# Nanobody substitutions against NPY3

The target is the phototropic-responsive NPH3 family protein NPY3 from Arabidopsis thaliana.

Target sequence: DWWVEDLAELSIDLFKRVVSTIRRKGGVLPEVIGEALEVYAAKRIPGFMIQNDDNDDEEDVMEQRSLLETLVSMLPSEKQSVSCGFLIKLLKSSVSFECGEEERKELSRRIGEKLEEANVGDLLIRAPEGGETVYDIDIVETLIDEFVTQTEKRDELDCSDDINDSSKANVAKLIDGYLAEISRIETNLSTTKFITIAEKVSTFPRQSHDGVYRAIDMFLKQHPGITKSEKKSSSKLMDCRKLSPEACAHAVQNERLPLRVVVQILFFEQVR

Starting nanobody (numbered sequentially, not by an antibody scheme): AVQLQASGGGFVQPGGSLRLSCAASGFEFDNYDMNWFRQAPGKEREFVSSISSSGYSTYYADSVKGRFTISRDNSKNTVYLQMNSLRAEDTATYYCAAQWGYEDSEYQYWGQGTQVTVSS

The two are predicted to dock like this:
Amino acid sequence: DWWVEDLAELSIDLFKRVVSTIRRKGGVLPEVIGEALEVYAAKRIPGFMIQNDDNDDEEDVMEQRSLLETLVSMLPSEKQSVSCGFLIKLLKSSVSFECGEEERKELSRRIGEKLEEANVGDLLIRAPEGGETVYDIDIVETLIDEFVTQTEKRDELDCSDDINDSSKANVAKLIDGYLAEISRIETNLSTTKFITIAEKVSTFPRQSHDGVYRAIDMFLKQHPGITKSEKKSSSKLMDCRKLSPEACAHAVQNERLPLRVVVQILFFEQVR
Amino acid sequence: AVQLQASGGGFVQPGGSLRLSCAASGFEFDNYDMNWFRQAPGKEREFVSSISSSGYSTYYADSVKGRFTISRDNSKNTVYLQMNSLRAEDTATYYCAAQWGYEDSEYQYWGQGTQVTVSS
Repeated sequence: DWWVEDLAELSIDLFKRVVSTIRRKGGVLPEVIGEALEVYAAKRIPGFMIQNDDNDDEEDVMEQRSLLETLVSMLPSEKQSVSCGFLIKLLKSSVSFECGEEERKELSRRIGEKLEEANVGDLLIRAPEGGETVYDIDIVETLIDEFVTQTEKRDELDCSDDINDSSKANVAKLIDGYLAEISRIETNLSTTKFITIAEKVSTFPRQSHDGVYRAIDMFLKQHPGITKSEKKSSSKLMDCRKLSPEACAHAVQNERLPLRVVVQILFFEQVR
Repeated sequence: AVQLQASGGGFVQPGGSLRLSCAASGFEFDNYDMNWFRQAPGKEREFVSSISSSGYSTYYADSVKGRFTISRDNSKNTVYLQMNSLRAEDTATYYCAAQWGYEDSEYQYWGQGTQVTVSS
């Protein structure tokens, strides 16, 4: 607590030495170490708390890269020691300061372990210059893949299904919201990319498919030039039987949807 | 039943501040963009501000940019409008509205409004 702010005043070399000594002696919970890292990062990394523009293009990139790589190496392995939001901020900084692939991979793995804790805004990570989109969509695919991989491992080890289902439900809601937001923002988002992301979480439990429907509708509205085949493929992402009456009422009047989908919704509403 | 209960209006002098709230119930708040509109006596209703369902994207009418801030708290099913540097022309009844899509003409639910009066 009191010493966390004092440590943020140290050079990175001294900070690492002090934290390493504290960890070696024991008696400090991993989440306290994680807090120390977060406070340090917030104070010493330019723009860490607010990452929505280009970073410095000065000669300091090497120095910030080294600092960031050191902080990543110091992360406690315990899942609860650091927040998902903190890990994502580290990932955003690692892209900006061109950290090594191993550090980015480790951050992605850690984020995947707790992806259900992320917000949509956390997933809006600035794309590298020269890309087709403003935000990096491939990195989000990687994060989802890490979550899926780790969830599959937990299933194989016969871990509690209640915890897994809750995590999957939260991630499904997160990704539905992400797809809706990115569809609103990105005029160059391809149908293939939209579907690829949506399919990764398509079997996850959901209270309803209203979020999936809304994401599809946002995509269709923002991309009016897509083909009939693409509309059909996108519309297959939702299960019409799982739409709420509210969503069904909206969808049956939605001219962006394929007629066959509207007919299916009407059919299922009558038998419901 | 669906309800949008707007509150926080009142009388304020020019240059003052007010914070409007709109509490939602009866629908899945997280799936809706939320909007503020206003209507002064004898004038048409006009757009003030919008916030996406996630809270990430915000939009403002030119007349209020830099002075008003929209926000939302999905855990409380509530959208807010912080109004600073208020002017006489901001006098109006302020309405919140829920929008499924981002189409301007499709607002599924409307609140009853709260009166804001800016006067010396």

All structures and effects on binding reported here are computed predictions rather than measurements.

## Round 1

Binding is predicted to go down with p.Tyr102Phe/p.Asp104Pro, so the starting design stays. In the binder's CDR3, Phe102 still lies against target Met218 and Lys221 and reaches Arg184, but loses tyrosine's hydrogen bond to target Gln222. Binder residue 104 makes no lasting contact in either form, while Trp100 loses packing against target Asp210 and Ala247. Either the missing hydroxyl or a proline-constrained loop could be responsible.

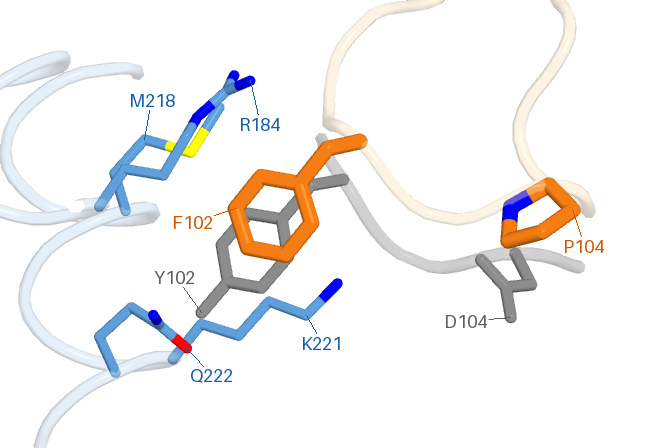
Binder p.Tyr102Phe/p.Asp104Pro, with old side chains in gray, new ones in orange, and target Arg184, Met218, Lys221 and Gln222 in blue. Throughout, dashed lines are the polar contacts of just the one model drawn; the text goes by what most predictions agree on, which may be fewer bonds.

## Round 2

For p.Glu28Gln/p.Asp104Pro, the predicted effect on NPY3 binding is negligible, and neither substitution is kept. Binder residue 28, in CDR1, shifts from grazing target Glu246 to grazing Ser208 and Asp210. Binder Pro104 has no stable partner, and Asp30 loses packing against target Lys173.

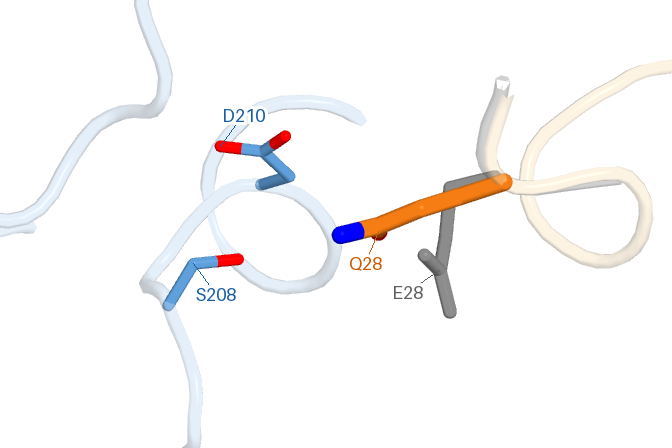
Binder p.Glu28Gln with target Ser208 and Asp210.

## Round 3

The p.Ser53Gly/p.Trp100Phe variant, set against the best design so far, is a far stronger predicted binder and replaces it. In the binder's CDR2, Gly53 gives up serine's hydrogen bond to target Arg214. In CDR3, Phe100 keeps the backbone hydrogen bond to that arginine and packs against target Asp210, Tyr213, Arg214 and His250, though not Ala247. Binder Glu28 gains contacts with target Gln207 and Ser208 but approaches the like-charged Asp210. The smaller ring may fit better, or glycine may relax its loop; their contributions cannot be separated.

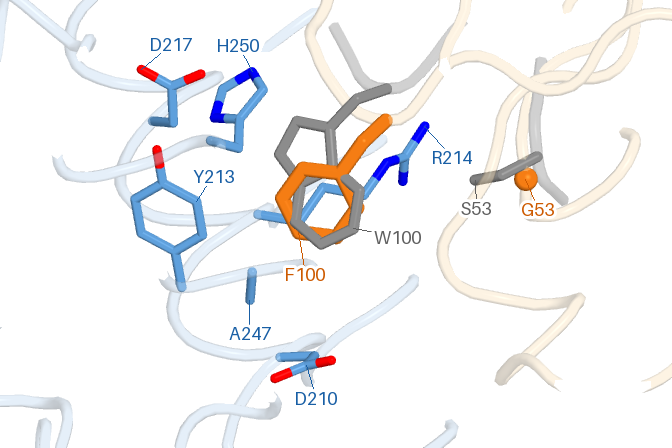
Binder p.Ser53Gly/p.Trp100Phe with target Asp210, Tyr213, Arg214, Ala247 and His250.

## Round 4

The p.Ser57His substitution is expected to impair binding and is dropped. In the binder's CDR2, His57 preserves the hydrogen bond to target Glu181 and adds packing against Glu181 and Arg184. Its neighbor Tyr56, however, loses its hydrogen bond to target Tyr135 and its packing against Glu181 and Ile185. The bulkier ring may displace that neighbor, outweighing the new contacts.

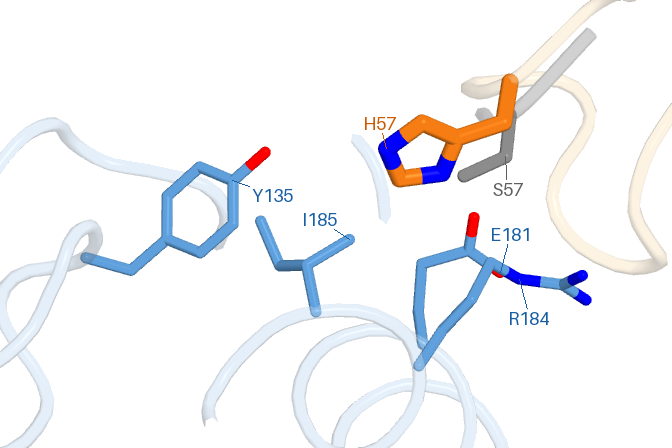
Binder p.Ser57His with target Tyr135, Glu181, Arg184 and Ile185.

## Round 5

Modelled binding with p.Gly53Gln/p.Asp104Pro improves, and both substitutions are carried forward. Binder Gln53 restores a hydrogen bond to target Arg214. In this background, binder Asp104 forms salt bridges with target Lys221 and Arg256 and a hydrogen bond with His250, but lies near the negatively charged Asp217. Proline removes all these interactions. Binder Tyr102 leaves target Arg184, packs against Arg214 and Asp217, and hydrogen-bonds to the Arg214 backbone. Closer engagement of that arginine and relief of repulsion may together outweigh the losses.

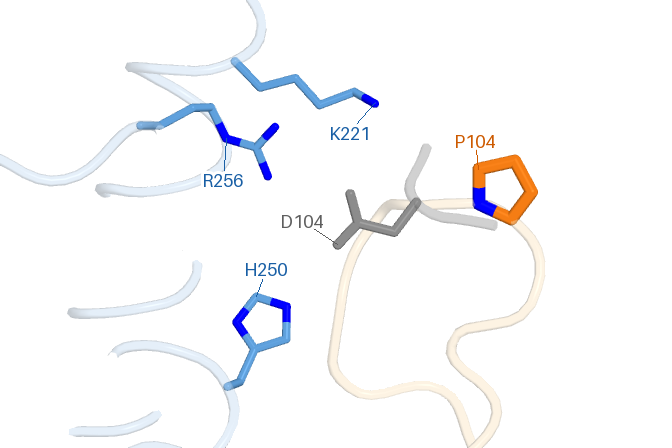
Binder p.Asp104Pro with target Lys221, His250 and Arg256.

## Round 6

In the prediction, p.Tyr56Asn looks neither better nor worse than the best design so far, and is not adopted. Binder Asn56 keeps packing against target Leu124 and Glu181 but loses contact with Ile185 and Tyr135. A new hydrogen bond from its amide to the backbone of target Gly121 may compensate.

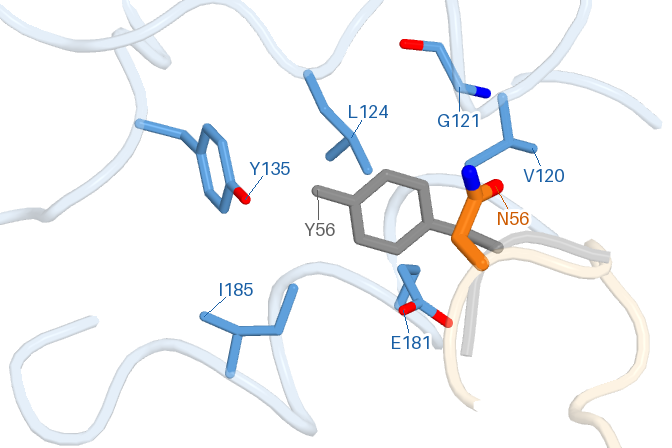
Binder p.Tyr56Asn with target Gly121, Leu124, Tyr135, Glu181 and Ile185.

## Round 7

With p.Asn35Gly/p.Gln53Ser, computed binding stays put, and the pair is set aside. Binder residue 35, in CDR1, has no persistent target contact before or after. Binder Ser53 hydrogen-bonds to target Arg214 as glutamine does, suggesting that either polar side chain serves.

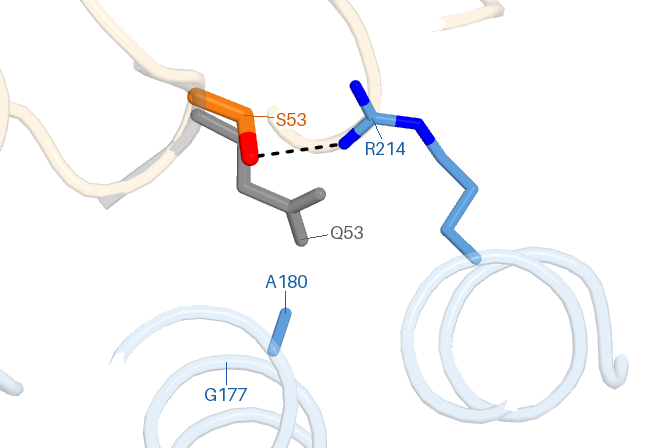
Binder p.Gln53Ser with target Gly177, Ala180 and Arg214.

## Round 8

The combination p.Glu28Asp/p.Asn35Ala/p.Gln53Ser is predicted to be slightly unfavorable and is not kept. The binder's shorter Asp28 loses packing against target Gln207 and a hydrogen bond to Ser208, moves away from Asp210 and only brushes Lys173. Binder Ala35 makes no stable contact, Ser53 maintains the bond to target Arg214, and binder Tyr109 loses its hydrogen bond to target Glu246. These peripheral losses may account for the small decline.

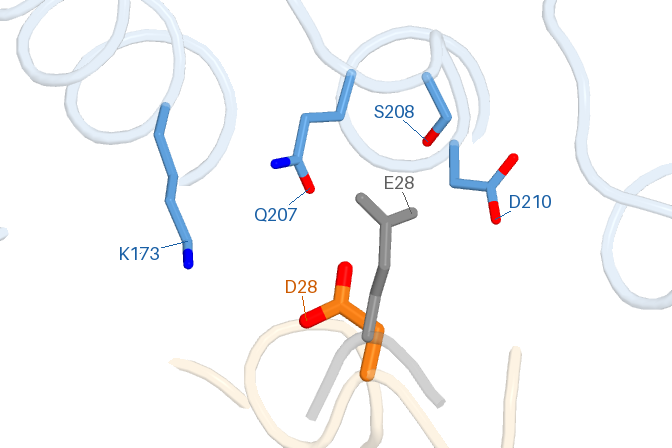
Binder p.Glu28Asp with target Lys173, Gln207, Ser208 and Asp210.

## Round 9

Against the best design so far, p.Glu28Asp/p.Asn35Gly/p.Tyr56Trp gives a slightly stronger predicted binder, and all three substitutions are retained. Binder Trp56 packs against target Tyr135 instead of hydrogen-bonding to it, keeping contact with Gly121, Leu124 and Glu181 but not Ile185. Binder Asp28 and Gly35 have no lasting partners, and hydrogen bonds from binder Glu106 and Tyr109 disappear. The broader ring or reduced repulsion between residue 28 and target Asp210 may help, but neither effect is isolated.

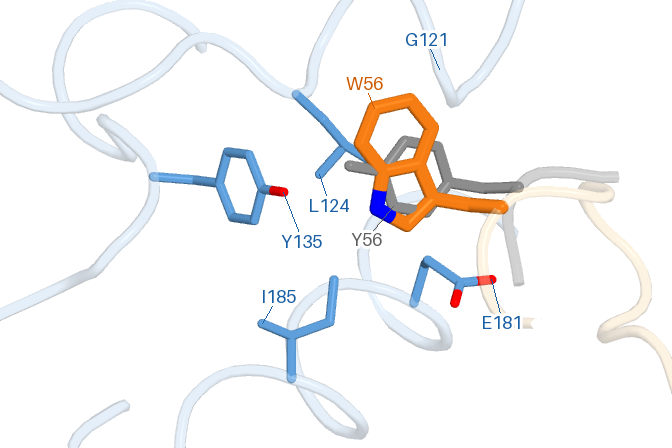
Binder p.Tyr56Trp with target Gly121, Leu124, Tyr135, Glu181 and Ile185.

## Round 10

The p.Phe100His substitution is expected to make no appreciable difference to binding, so Phe100 stays. Binder His100 retains the backbone hydrogen bond to target Arg214 but exchanges phenylalanine's broad packing for contact with target Glu246. Gains elsewhere, including a salt bridge between binder Asp28 and target Lys173, may offset the loss.

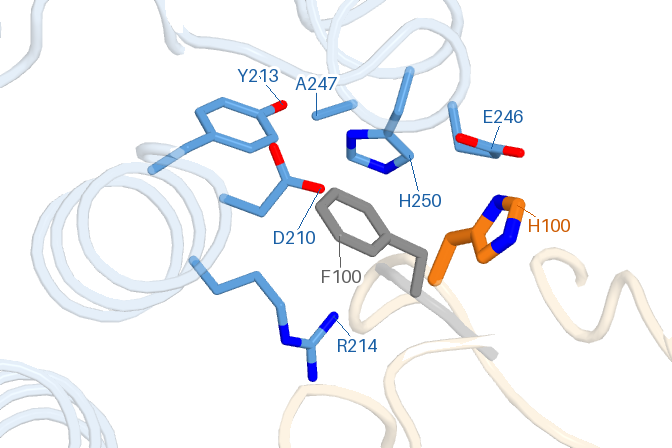
Binder p.Phe100His with target Asp210, Tyr213, Arg214, Glu246, Ala247 and His250.

## Round 11

Predicted binding with p.Gly26Arg/p.Gln53Ser worsens slightly, and the pair is discarded. Binder residue 26, in CDR1, does not consistently touch NPY3 in either form. Binder Ser53 keeps the hydrogen bond to target Arg214, and others form elsewhere, so the contacts do not explain the decline.

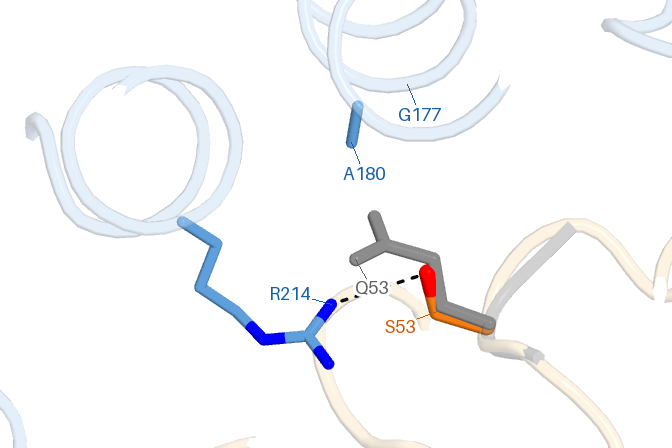
Binder p.Gln53Ser with target Gly177, Ala180 and Arg214.

## Round 12

As modelled, p.Asp28Glu/p.Gln53Met/p.Trp56Tyr looks like a far worse binder than the best design so far, and is rejected. Binder Met53 packs against target Gly177 and Arg214 without glutamine's hydrogen bond. Binder Glu28 again approaches the like-charged target Asp210, while Tyr56 regains its bond to target Tyr135 but loses packing against Glu181. Because Glu28 and Tyr56 both occur in the round 5 design, methionine is the likeliest cause. Gly53 also lacks the hydrogen bond, so the problem may be nonpolar bulk beside the charged arginine.

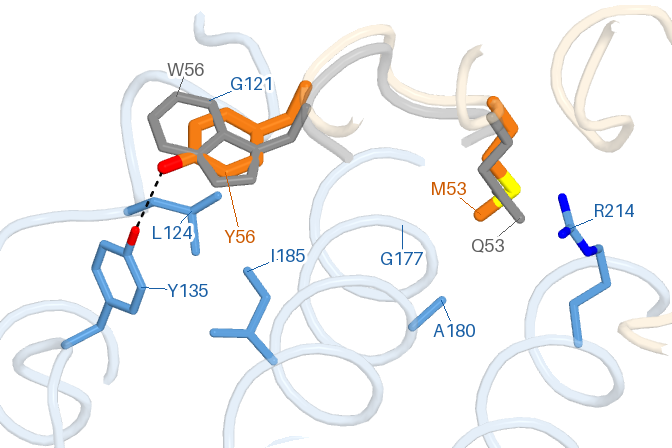
Binder p.Gln53Met/p.Trp56Tyr with target Gly121, Leu124, Tyr135, Gly177, Ile185 and Arg214.

## Round 13

With p.Gln53Ser/p.Trp56Tyr, predicted binding stays about level, and neither substitution is adopted. Binder Ser53 hydrogen-bonds to target Arg214, and binder Tyr56 recovers its bond to target Tyr135 and packing against Ile185. This tolerance argues against tyrosine alone causing the preceding drop.

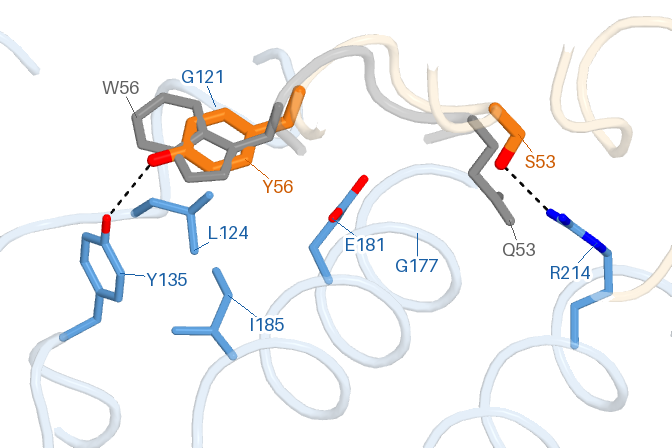
Binder p.Gln53Ser/p.Trp56Tyr with target Gly121, Leu124, Tyr135, Glu181, Ile185 and Arg214.

## Round 14

The combination p.Gln53Ser/p.Tyr107Phe/p.Gln108Asn has essentially no computed effect on NPY3 binding and is not kept. Binder Ser53 again bonds to target Arg214, while CDR3 residues 107 and 108 lack stable target contacts in either form. New hydrogen bonds from binder Tyr32 and Glu106 to target Glu246 and His250, respectively, bring no evident net benefit.

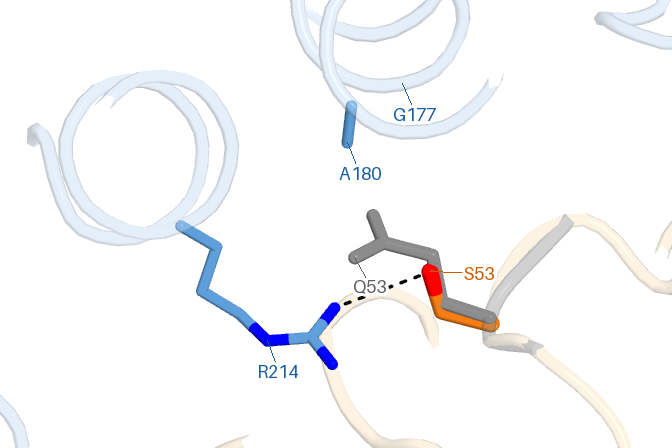
Binder p.Gln53Ser with target Gly177, Ala180 and Arg214.

## Final design and target preferences

The best design overall comes from round 9 and is predicted to bind far better than the start, with a confidently modelled interface. It carries p.Glu28Asp/p.Asn35Gly/p.Ser53Gln/p.Tyr56Trp/p.Trp100Phe/p.Asp104Pro.

Final sequence: AVQLQASGGGFVQPGGSLRLSCAASGFDFDNYDMGWFRQAPGKEREFVSSISQSGWSTYYADSVKGRFTISRDNSKNTVYLQMNSLRAEDTATYYCAAQFGYEPSEYQYWGQGTQVTVSS

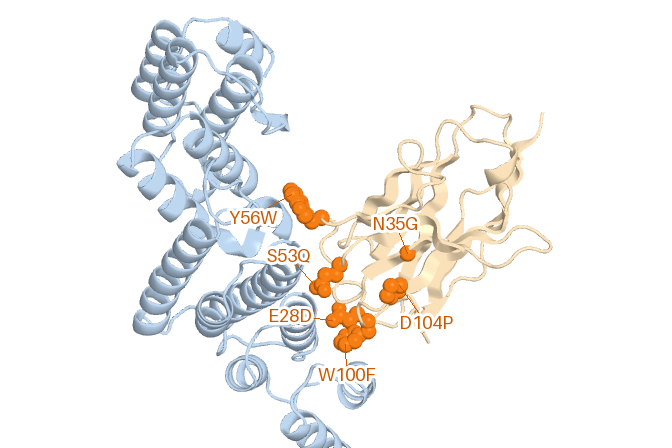
The final complex, with NPY3 in pale blue, the binder in pale orange, and side chains that differ from the start as orange spheres.

The predictions favor a binder organized around target Arg214 and Glu181. Binder Asp33 forms salt bridges with target Arg184 and Arg214, and the backbones of binder residues 31 and 100 also bond to Arg214. Binder Ser52, Ser54 and Ser57 supply small hydrogen-bonding groups to target Glu181, while binder Asp30 and Glu103 pair with target Lys173 and Arg256. Most of these positions are never varied, so their importance is inferred from contacts.

Among the varied binder positions, the predictions favor polar glutamine or serine at 53, phenylalanine or histidine at 100, and tentatively tyrosine at 102. Position 56 accepts a packing aromatic ring or a hydrogen-bonding asparagine, and the value of Pro104 appears to depend on the accompanying residues. They disfavor the bulkier histidine at 57 and probably nonpolar methionine at 53: added packing seems a poor trade when it displaces existing polar interactions.